# Designing a minibinder against a mobile element protein

An arginine stands among leucines, an alanine and an isoleucine on one helix of the target, a mobile element protein from Alphaproteobacteria. It offers a binder both a charged tip to pair with and a long stem to lean against.

Target sequence: MKQYAGIDVSLEYSSVCVVDADGCIVREAKVLSEPDALIAWFAEHGVAMERIGLEACPLSQWLYAGMTKADLAVELIETRHARAAFRTMPVKTDKKDARGIAQLMRLGWFRPVHCKSLPAQEVRALLTARKLIQGKLHDIE

Starting binder, 69 residues in three helices: QKLSKEEIERVFDFLSFLYELMEEFSLYGDDESMKKFEREFSKELNKYSKEEIRALLKIVDRMIEAALQ

Predicted starting complex, target first:
Amino acid sequence: MKQYAGIDVSLEYSSVCVVDADGCIVREAKVLSEPDALIAWFAEHGVAMERIGLEACPLSQWLYAGMTKADLAVELIETRHARAAFRTMPVKTDKKDARGIAQLMRLGWFRPVHCKSLPAQEVRALLTARKLIQGKLHDIE
Amino acid sequence: QKLSKEEIERVFDFLSFLYELMEEFSLYGDDESMKKFEREFSKELNKYSKEEIRALLKIVDRMIEAALQ
């Protein structure tokens, strides 16, 4: 029995939807947006997912890394340039919800994005960003 | 402590902007491009509230954790 999942990632809680091979919803839940919480949730579900879709965003890389280490069949979907186009649209609504992502996983209608290590120069920039954020927080309090 | 849906969207919008700046910096990787990165990042950061900036820090910490594993 093949099952597919979609995860709509948010800051504190992610929405999870599981569908069967016919596209019927098997289960829905809100799960803490942390690797251990998602891993435990899928383990307790009791049926291995054929594919688990994550919308590609900065937080998704962190979740993907942990879930992949736990041998979950996780796929990142959407490219960086598609995300740039997404910024210009009022689409942060239910249109890209966990149900839609689960159906994409079921149908195989997605472009997988491989989670790559950030280049060393991008890591330098990311570390600098953290320093600037920390400095800004000190300045306003 | 808990951001509105709109504030969460603004935080994710800023993260998309951060990725664009990181990509631009990495094309050159020199001191001048780093200064441009710092200037543009700080300018945009000034548009965000204390609570949004705290959320940004939390996410950036997780991004760094993932990058260094």

That arginine, target R130, forms a salt bridge with binder D61 and is flanked by binder L57, V60 and I64. All structures and changes in binding described here come from computation, not experiment. Each variant is made from the running best, initially the starting binder, and compared with it. Residues belong to the binder unless marked as the target's.

1. What does F37A + M63R + I64E + Q69E do to binding? The variant is predicted to bind far worse, and it cannot be placed reliably on the target. Beforehand, F37 rests on target A125 and T128, M63 on target P58 and L126, and I64 on target L126, L127 and R130, while Q69 hydrogen-bonds to target K69. Removing a ring and putting charges into largely nonpolar contacts probably undermines the interface.

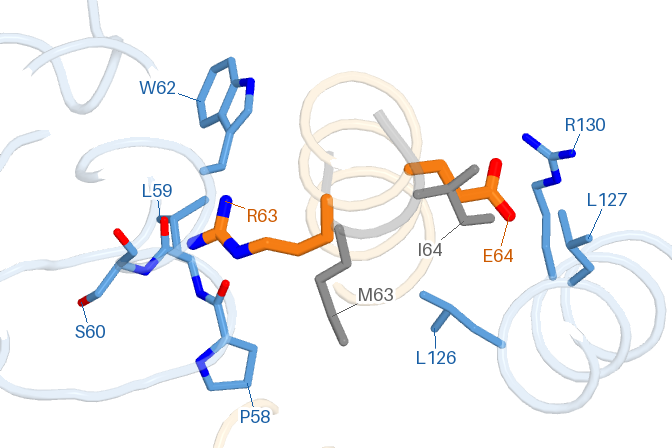
M63R and I64E laid onto the earlier design's pose, with old side chains gray, new ones orange and target residues, including P58, L126, L127 and R130, blue. Throughout, dashed lines are the polar contacts of just the one model drawn; some don't hold up in repeat predictions, and the text doesn't count them.

2. How does E9F + E38A + A55P fare? It is predicted to bind far worse, with no dependable bound structure. E9 has no lasting target contact, but E38 lies against target T128 and L132, which alanine may not reach. A55 only grazes target L11, yet proline there could distort helix 3 by removing a backbone hydrogen bond.

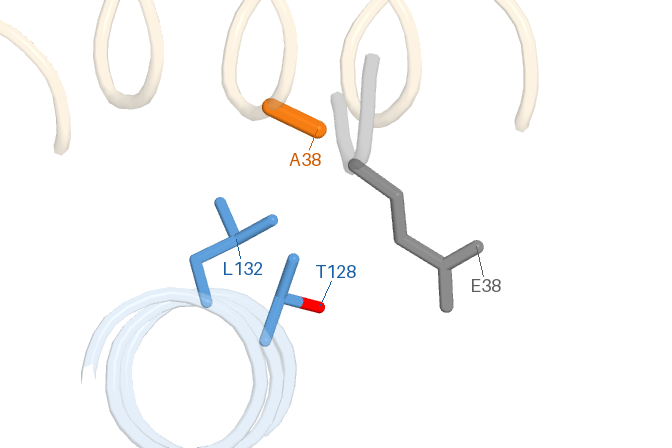
E38A beside target T128 and L132.

3. What follows from F12M + S26G + L27R + I59N? This variant is predicted to bind better and becomes the running best. M12 settles against target L11, which F12 only brushes, while N59 eases away from it. G26 remains marginal and R27 finds no steady partner. Elsewhere, R62 gains a salt bridge to target E34, and L18 and F37 reach target A129. Flexible methionine may help the binder seat itself, though no mutation is tested alone.

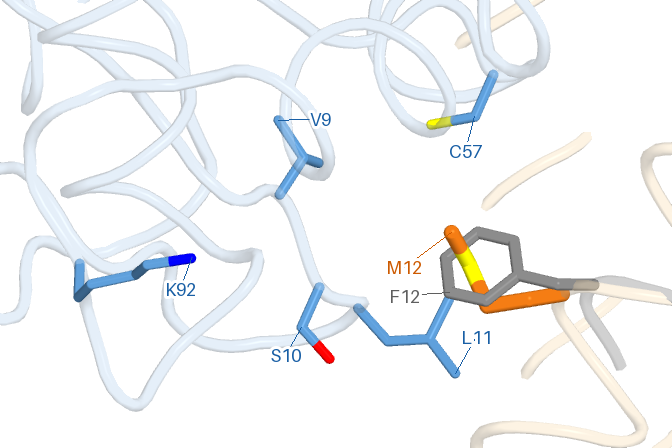
F12M near target S10, L11 and C57.

4. Does M34W + L57S + A67W + L68M help or hurt? The result is predicted to bind far worse, and its position on the target is uncertain. In the running best, M34 meets target R124 and T128, L57 meets target R130 and I133, and A67 and L68 skim target L118 and V123. Serine probably gives up useful nonpolar contact, and either tryptophan could crowd its surroundings.

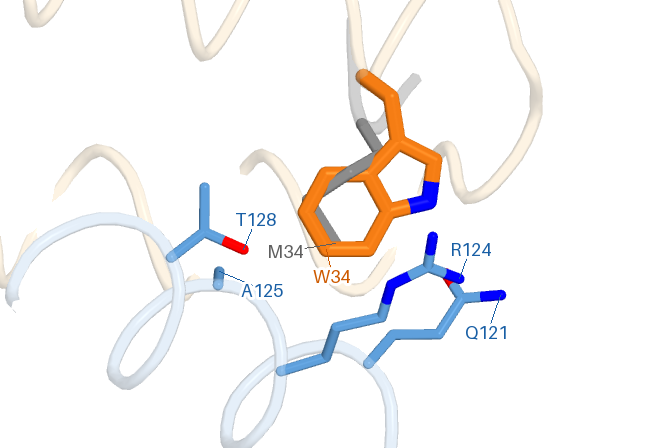
M34W among target Q121, R124, A125 and T128.

5. What is the effect of S16H + E23L + K36E? The binder is predicted to bind worse. H16 lies against target C57 and P58, where serine makes little contact, but Y19 loses its hold on that proline. L23 hardly meets target E122, and position 36 stays off the interface. New polar contacts also appear, including a salt bridge from D31 to target R124, so the contacts do not clearly explain the decline.

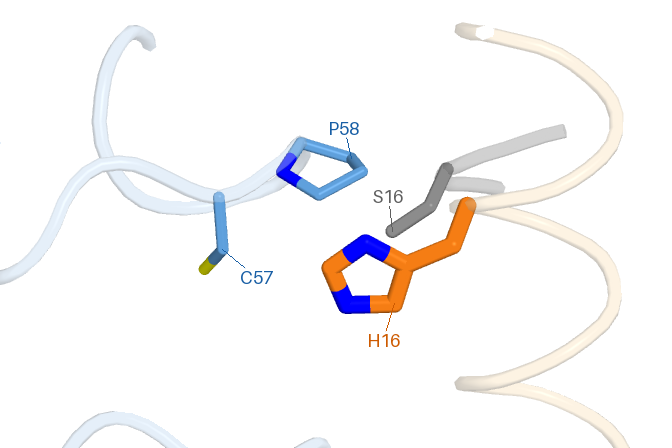
S16H next to target C57 and P58.

6. How does I8R + Y28Q + S42F compare? It is predicted to bind better, and all three mutations are carried forward. R8 keeps isoleucine's contact with target L11 and extends to target E12, whose negative charge plausibly suits arginine. Q28 has no steady partner, and F42 only brushes target K136. M12 also gains target P58 and R27 gains target E122, so the benefit may be spread across the interface.

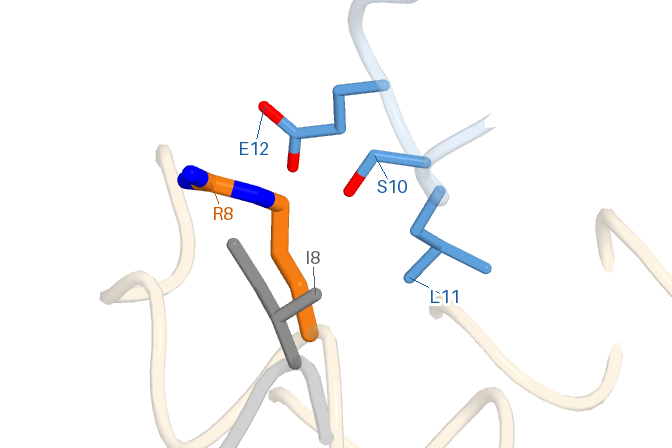
I8R alongside target S10, L11 and E12.

7. What happens with N59L + L68D? This variant is predicted to bind far worse. Leucine touches the same target residues, L11 and L59, that asparagine now does, while D68 gives up a faint contact with target V123. Elsewhere M12 leaves target P58, M63 leaves target L126 and E65 leaves target W62. These wider shifts may matter more than the small local changes.

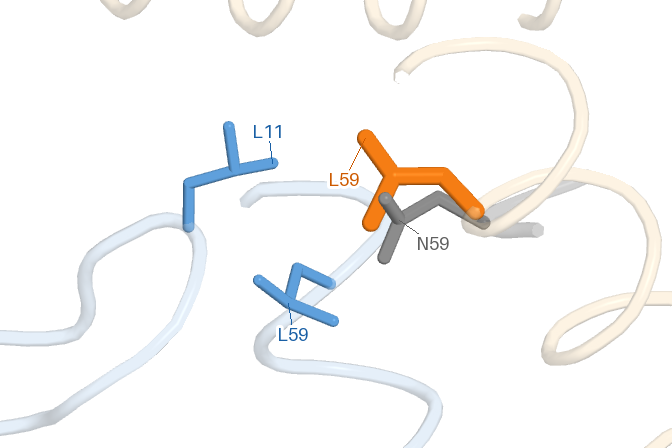
Binder mutation N59L with target L11 and L59.

8. Which way does L3I + L18F + F41L + A66S move binding? The design is predicted to bind far worse. F41 spans target A129, L132 and I133, whereas leucine misses the last of these. F18 adds target L126, S66 keeps target W62 but loses target Q61, and I3 stays peripheral. Moving bulk from position 41 to 18 may spoil the fit around target A129.

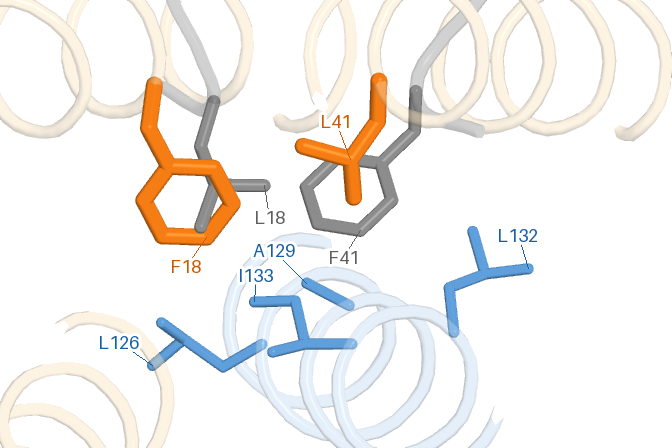
F41L and L18F against target L126, A129, L132 and I133.

9. What comes of L15I + E23Q + R54W + L57V? It is predicted to bind far worse. W54 still touches target L137 but cannot reproduce arginine's salt bridge to target E141, and the shorter V57 no longer reaches target L137. I15 and Q23 keep much the same contacts as before. With K50 also slipping off target E141, a looser grip on this end of the target helix is a likely cause.

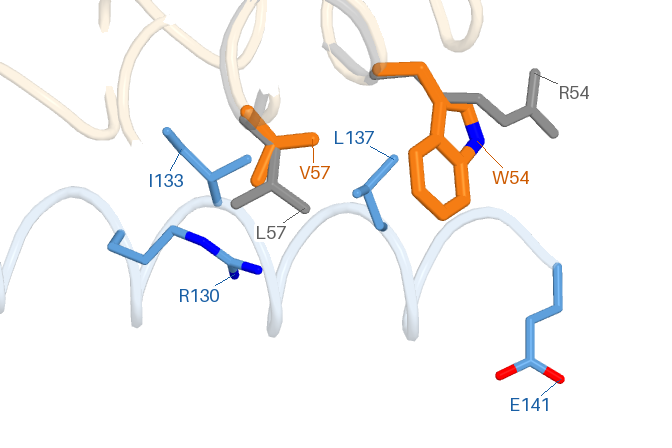
L57V and R54W with target R130, I133, L137 and E141.

10. How does the binder respond to K2H + Y19W + F37L + V60T? It is predicted to bind far worse. L37 loses all of phenylalanine's contacts, with target A125, T128 and A129. T60 retains target R130 but drops target I133, W19 retains target P58 but drops target L118, and position 2 remains uninvolved. Thinner nonpolar coverage of the target helix probably contributes.

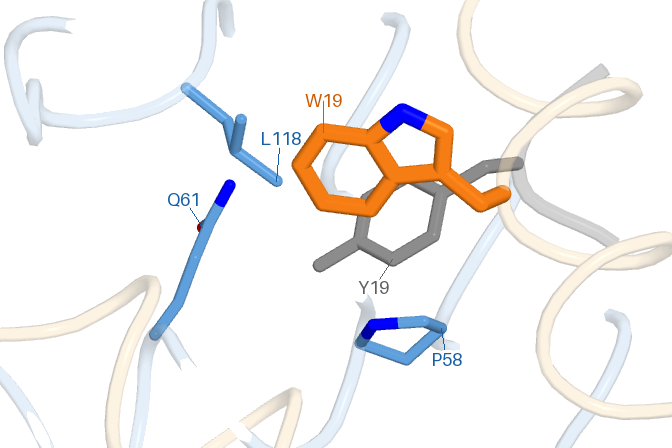
Y19W near target P58, Q61 and L118.

11. What about L15Y + R27Q + K50S + I53M? This combination is predicted to bind far worse. Y15 only grazes target P58, where leucine sits firmly, and S50 largely forfeits lysine's contacts with target I140 and E141. Q27 hydrogen-bonds to target E122, and M53 preserves contact with target K136 and L137. The likelier causes are therefore an ill-fitting ring at 15 and too little reach at 50.

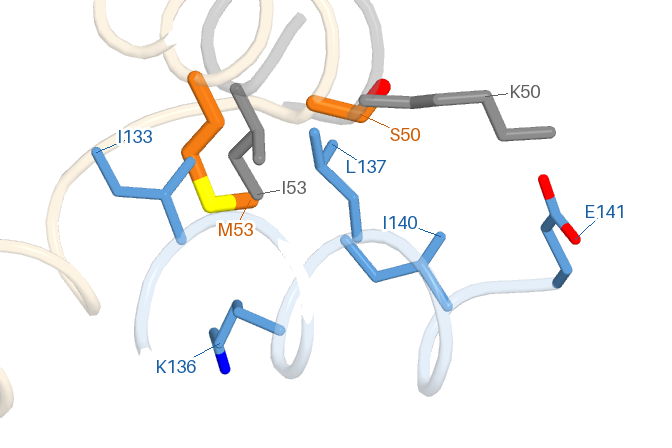
I53M and K50S beside target K136, L137, I140 and E141.

12. Where does S16H + Y19W + M22A leave the design? The variant is predicted to bind worse. H16 and W19 both gather on target C57 and P58, with W19 also touching target A56 but leaving target L118. M22 fits against target L118, E122 and L126, whereas alanine scarcely reaches the surface. The space it leaves may outweigh the added contact around the proline.

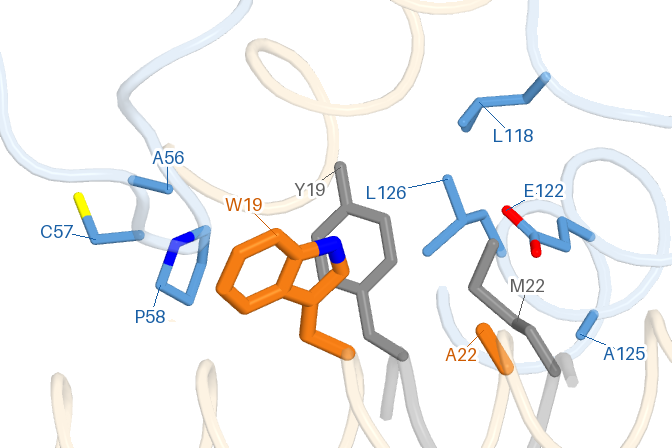
Y19W and M22A with target C57, P58, L118, E122 and L126.

13. Is E38F + K50R + I53W + A66T a gain or a loss? It is predicted to bind far worse. R50 forms a salt bridge to target E141 and W53 adds target I140, but F38 loses target L132 and T66 retreats from target Q61 and W62. M12 and L18 also lose target P58 and A129, respectively. The larger side chains may win local contacts at the expense of the overall fit.

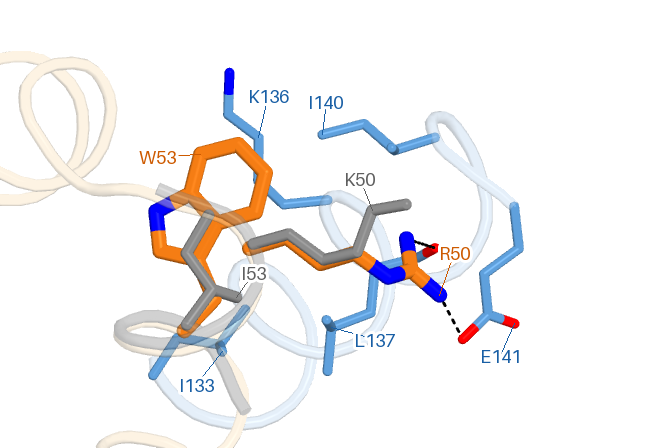
I53W and K50R near target K136, L137, I140 and E141.

14. What does S16H + A66G bring? Predicted to bind better, this variant becomes the running best. H16 turns a glancing contact with target P58 into a close one. G66 trades alanine's contacts with target Q61 and W62 for a backbone hydrogen bond to target Q61, perhaps because glycine allows a closer approach. S16H also appears in variants 5 and 12, both predicted to bind worse, so histidine does not guarantee a gain.

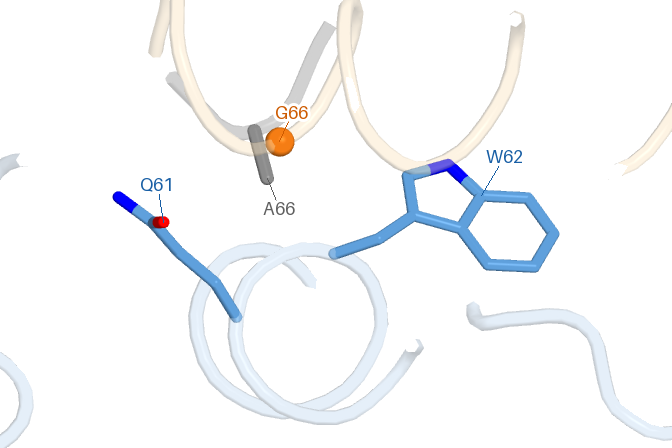
A66G beside target Q61 and W62.

15. How does V60A + L68P turn out? The binder is predicted to bind far worse. V60 nestles against target R130 and I133, which alanine can only brush. P68 finds target K116 and S117 but may disturb the end of helix 3. Variant 10 also weakens the contact between position 60 and target I133, which suggests that valine's size and nonpolar character both matter.

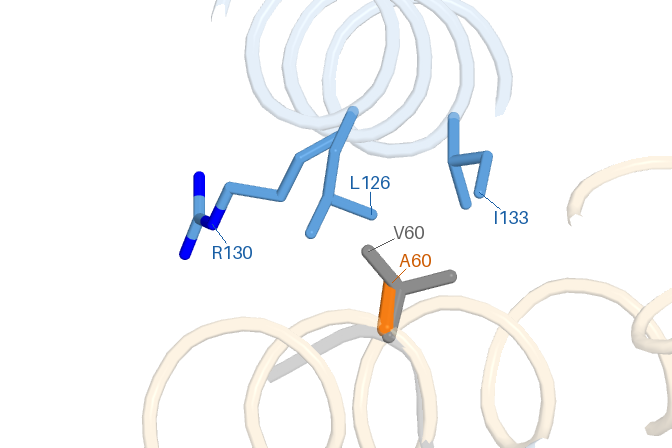
V60A among target L126, R130 and I133.

16. What results from H16S + R62W? This variant is predicted to bind far worse. The new tryptophan lies against target L59 and W62 but sacrifices the salt bridge to target E34. Restoring serine loosens the contact with target P58, which M12 also loses. Either mutation could be responsible, and the added aromatic surface apparently does not compensate.

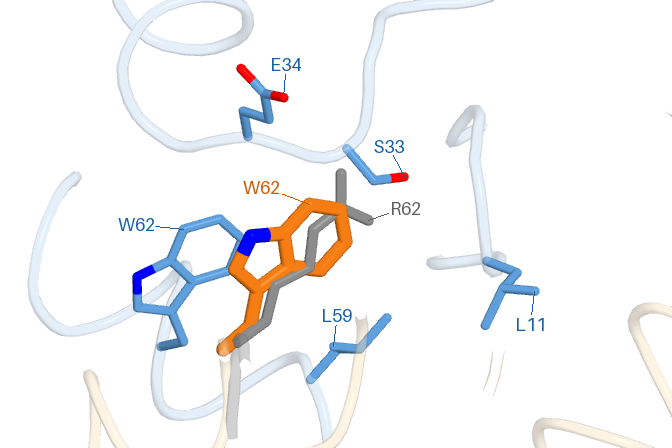
Binder mutation R62W near target E34, L59 and W62.

17. How does K2H + E23L + K50A affect binding? The design is predicted to bind worse. A50 still touches target I140 but lacks lysine's hydrogen bond to the backbone of target E141, although R54 regains a salt bridge to that residue. Contacts at positions 2 and 23 hardly change. The missing hydrogen bond may contribute, as may F42 leaving target L132 and L57 leaving target L137.

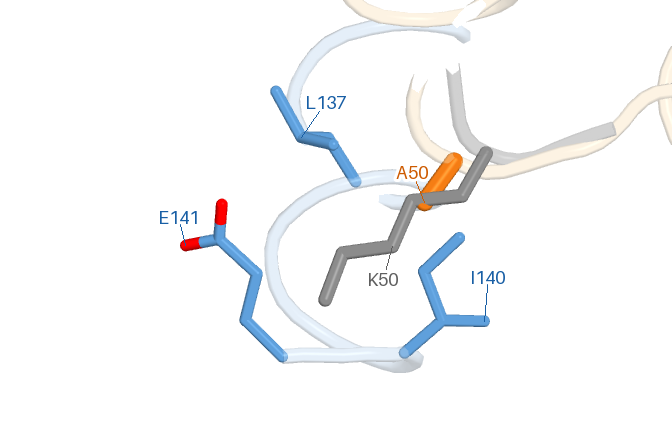
K50A with target L137, I140 and E141.

The overall best is variant 14, which carries I8R + F12M + S16H + S26G + L27R + Y28Q + S42F + I59N + A66G. It is predicted to bind far better than the starting binder, and its interface is modelled with confidence.

Final sequence: QKLSKEERERVMDFLHFLYELMEEFGRQGDDESMKKFEREFFKELNKYSKEEIRALLKNVDRMIEGALQ

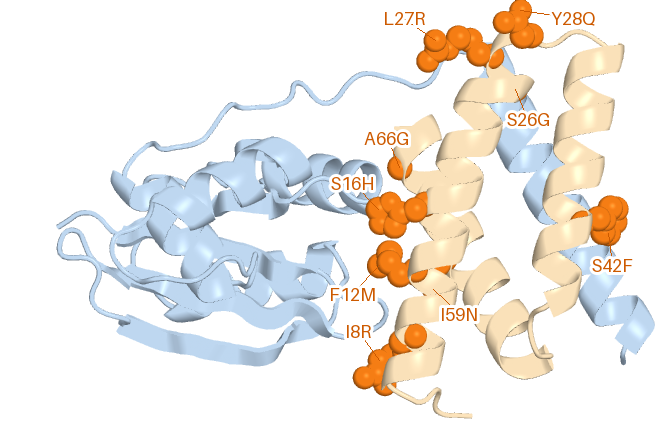
The whole final complex, with the target pale blue, the binder pale orange and side chains that differ from the start as orange spheres.

The predictions favor a closely fitted nonpolar face along the target helix from E122 to L137, supplied by binder M22, F37, F41, L57, V60, M63 and I64. That means aromatic rings at 37 and 41 and medium-sized nonpolar side chains at the others. Because mutations always come in groups, these preferences are inferences. A second patch, around target L11 and P58, appears to suit flexible M12 together with L15, H16 and Y19. Many of the poorest variants lose the contact between M12 and target P58.

Around these patches, the predictions favor long, charged side chains with complementary partners: R8 by target E12, R27 by target E122, K50 by target E141, D61 by target R130 and R62 by target E34. Position 66 seems best kept very small, with its backbone near target Q61. The predictions argue against shrinking or charging the nonpolar face, putting proline in helix 3, and trading salt bridges for bulky rings.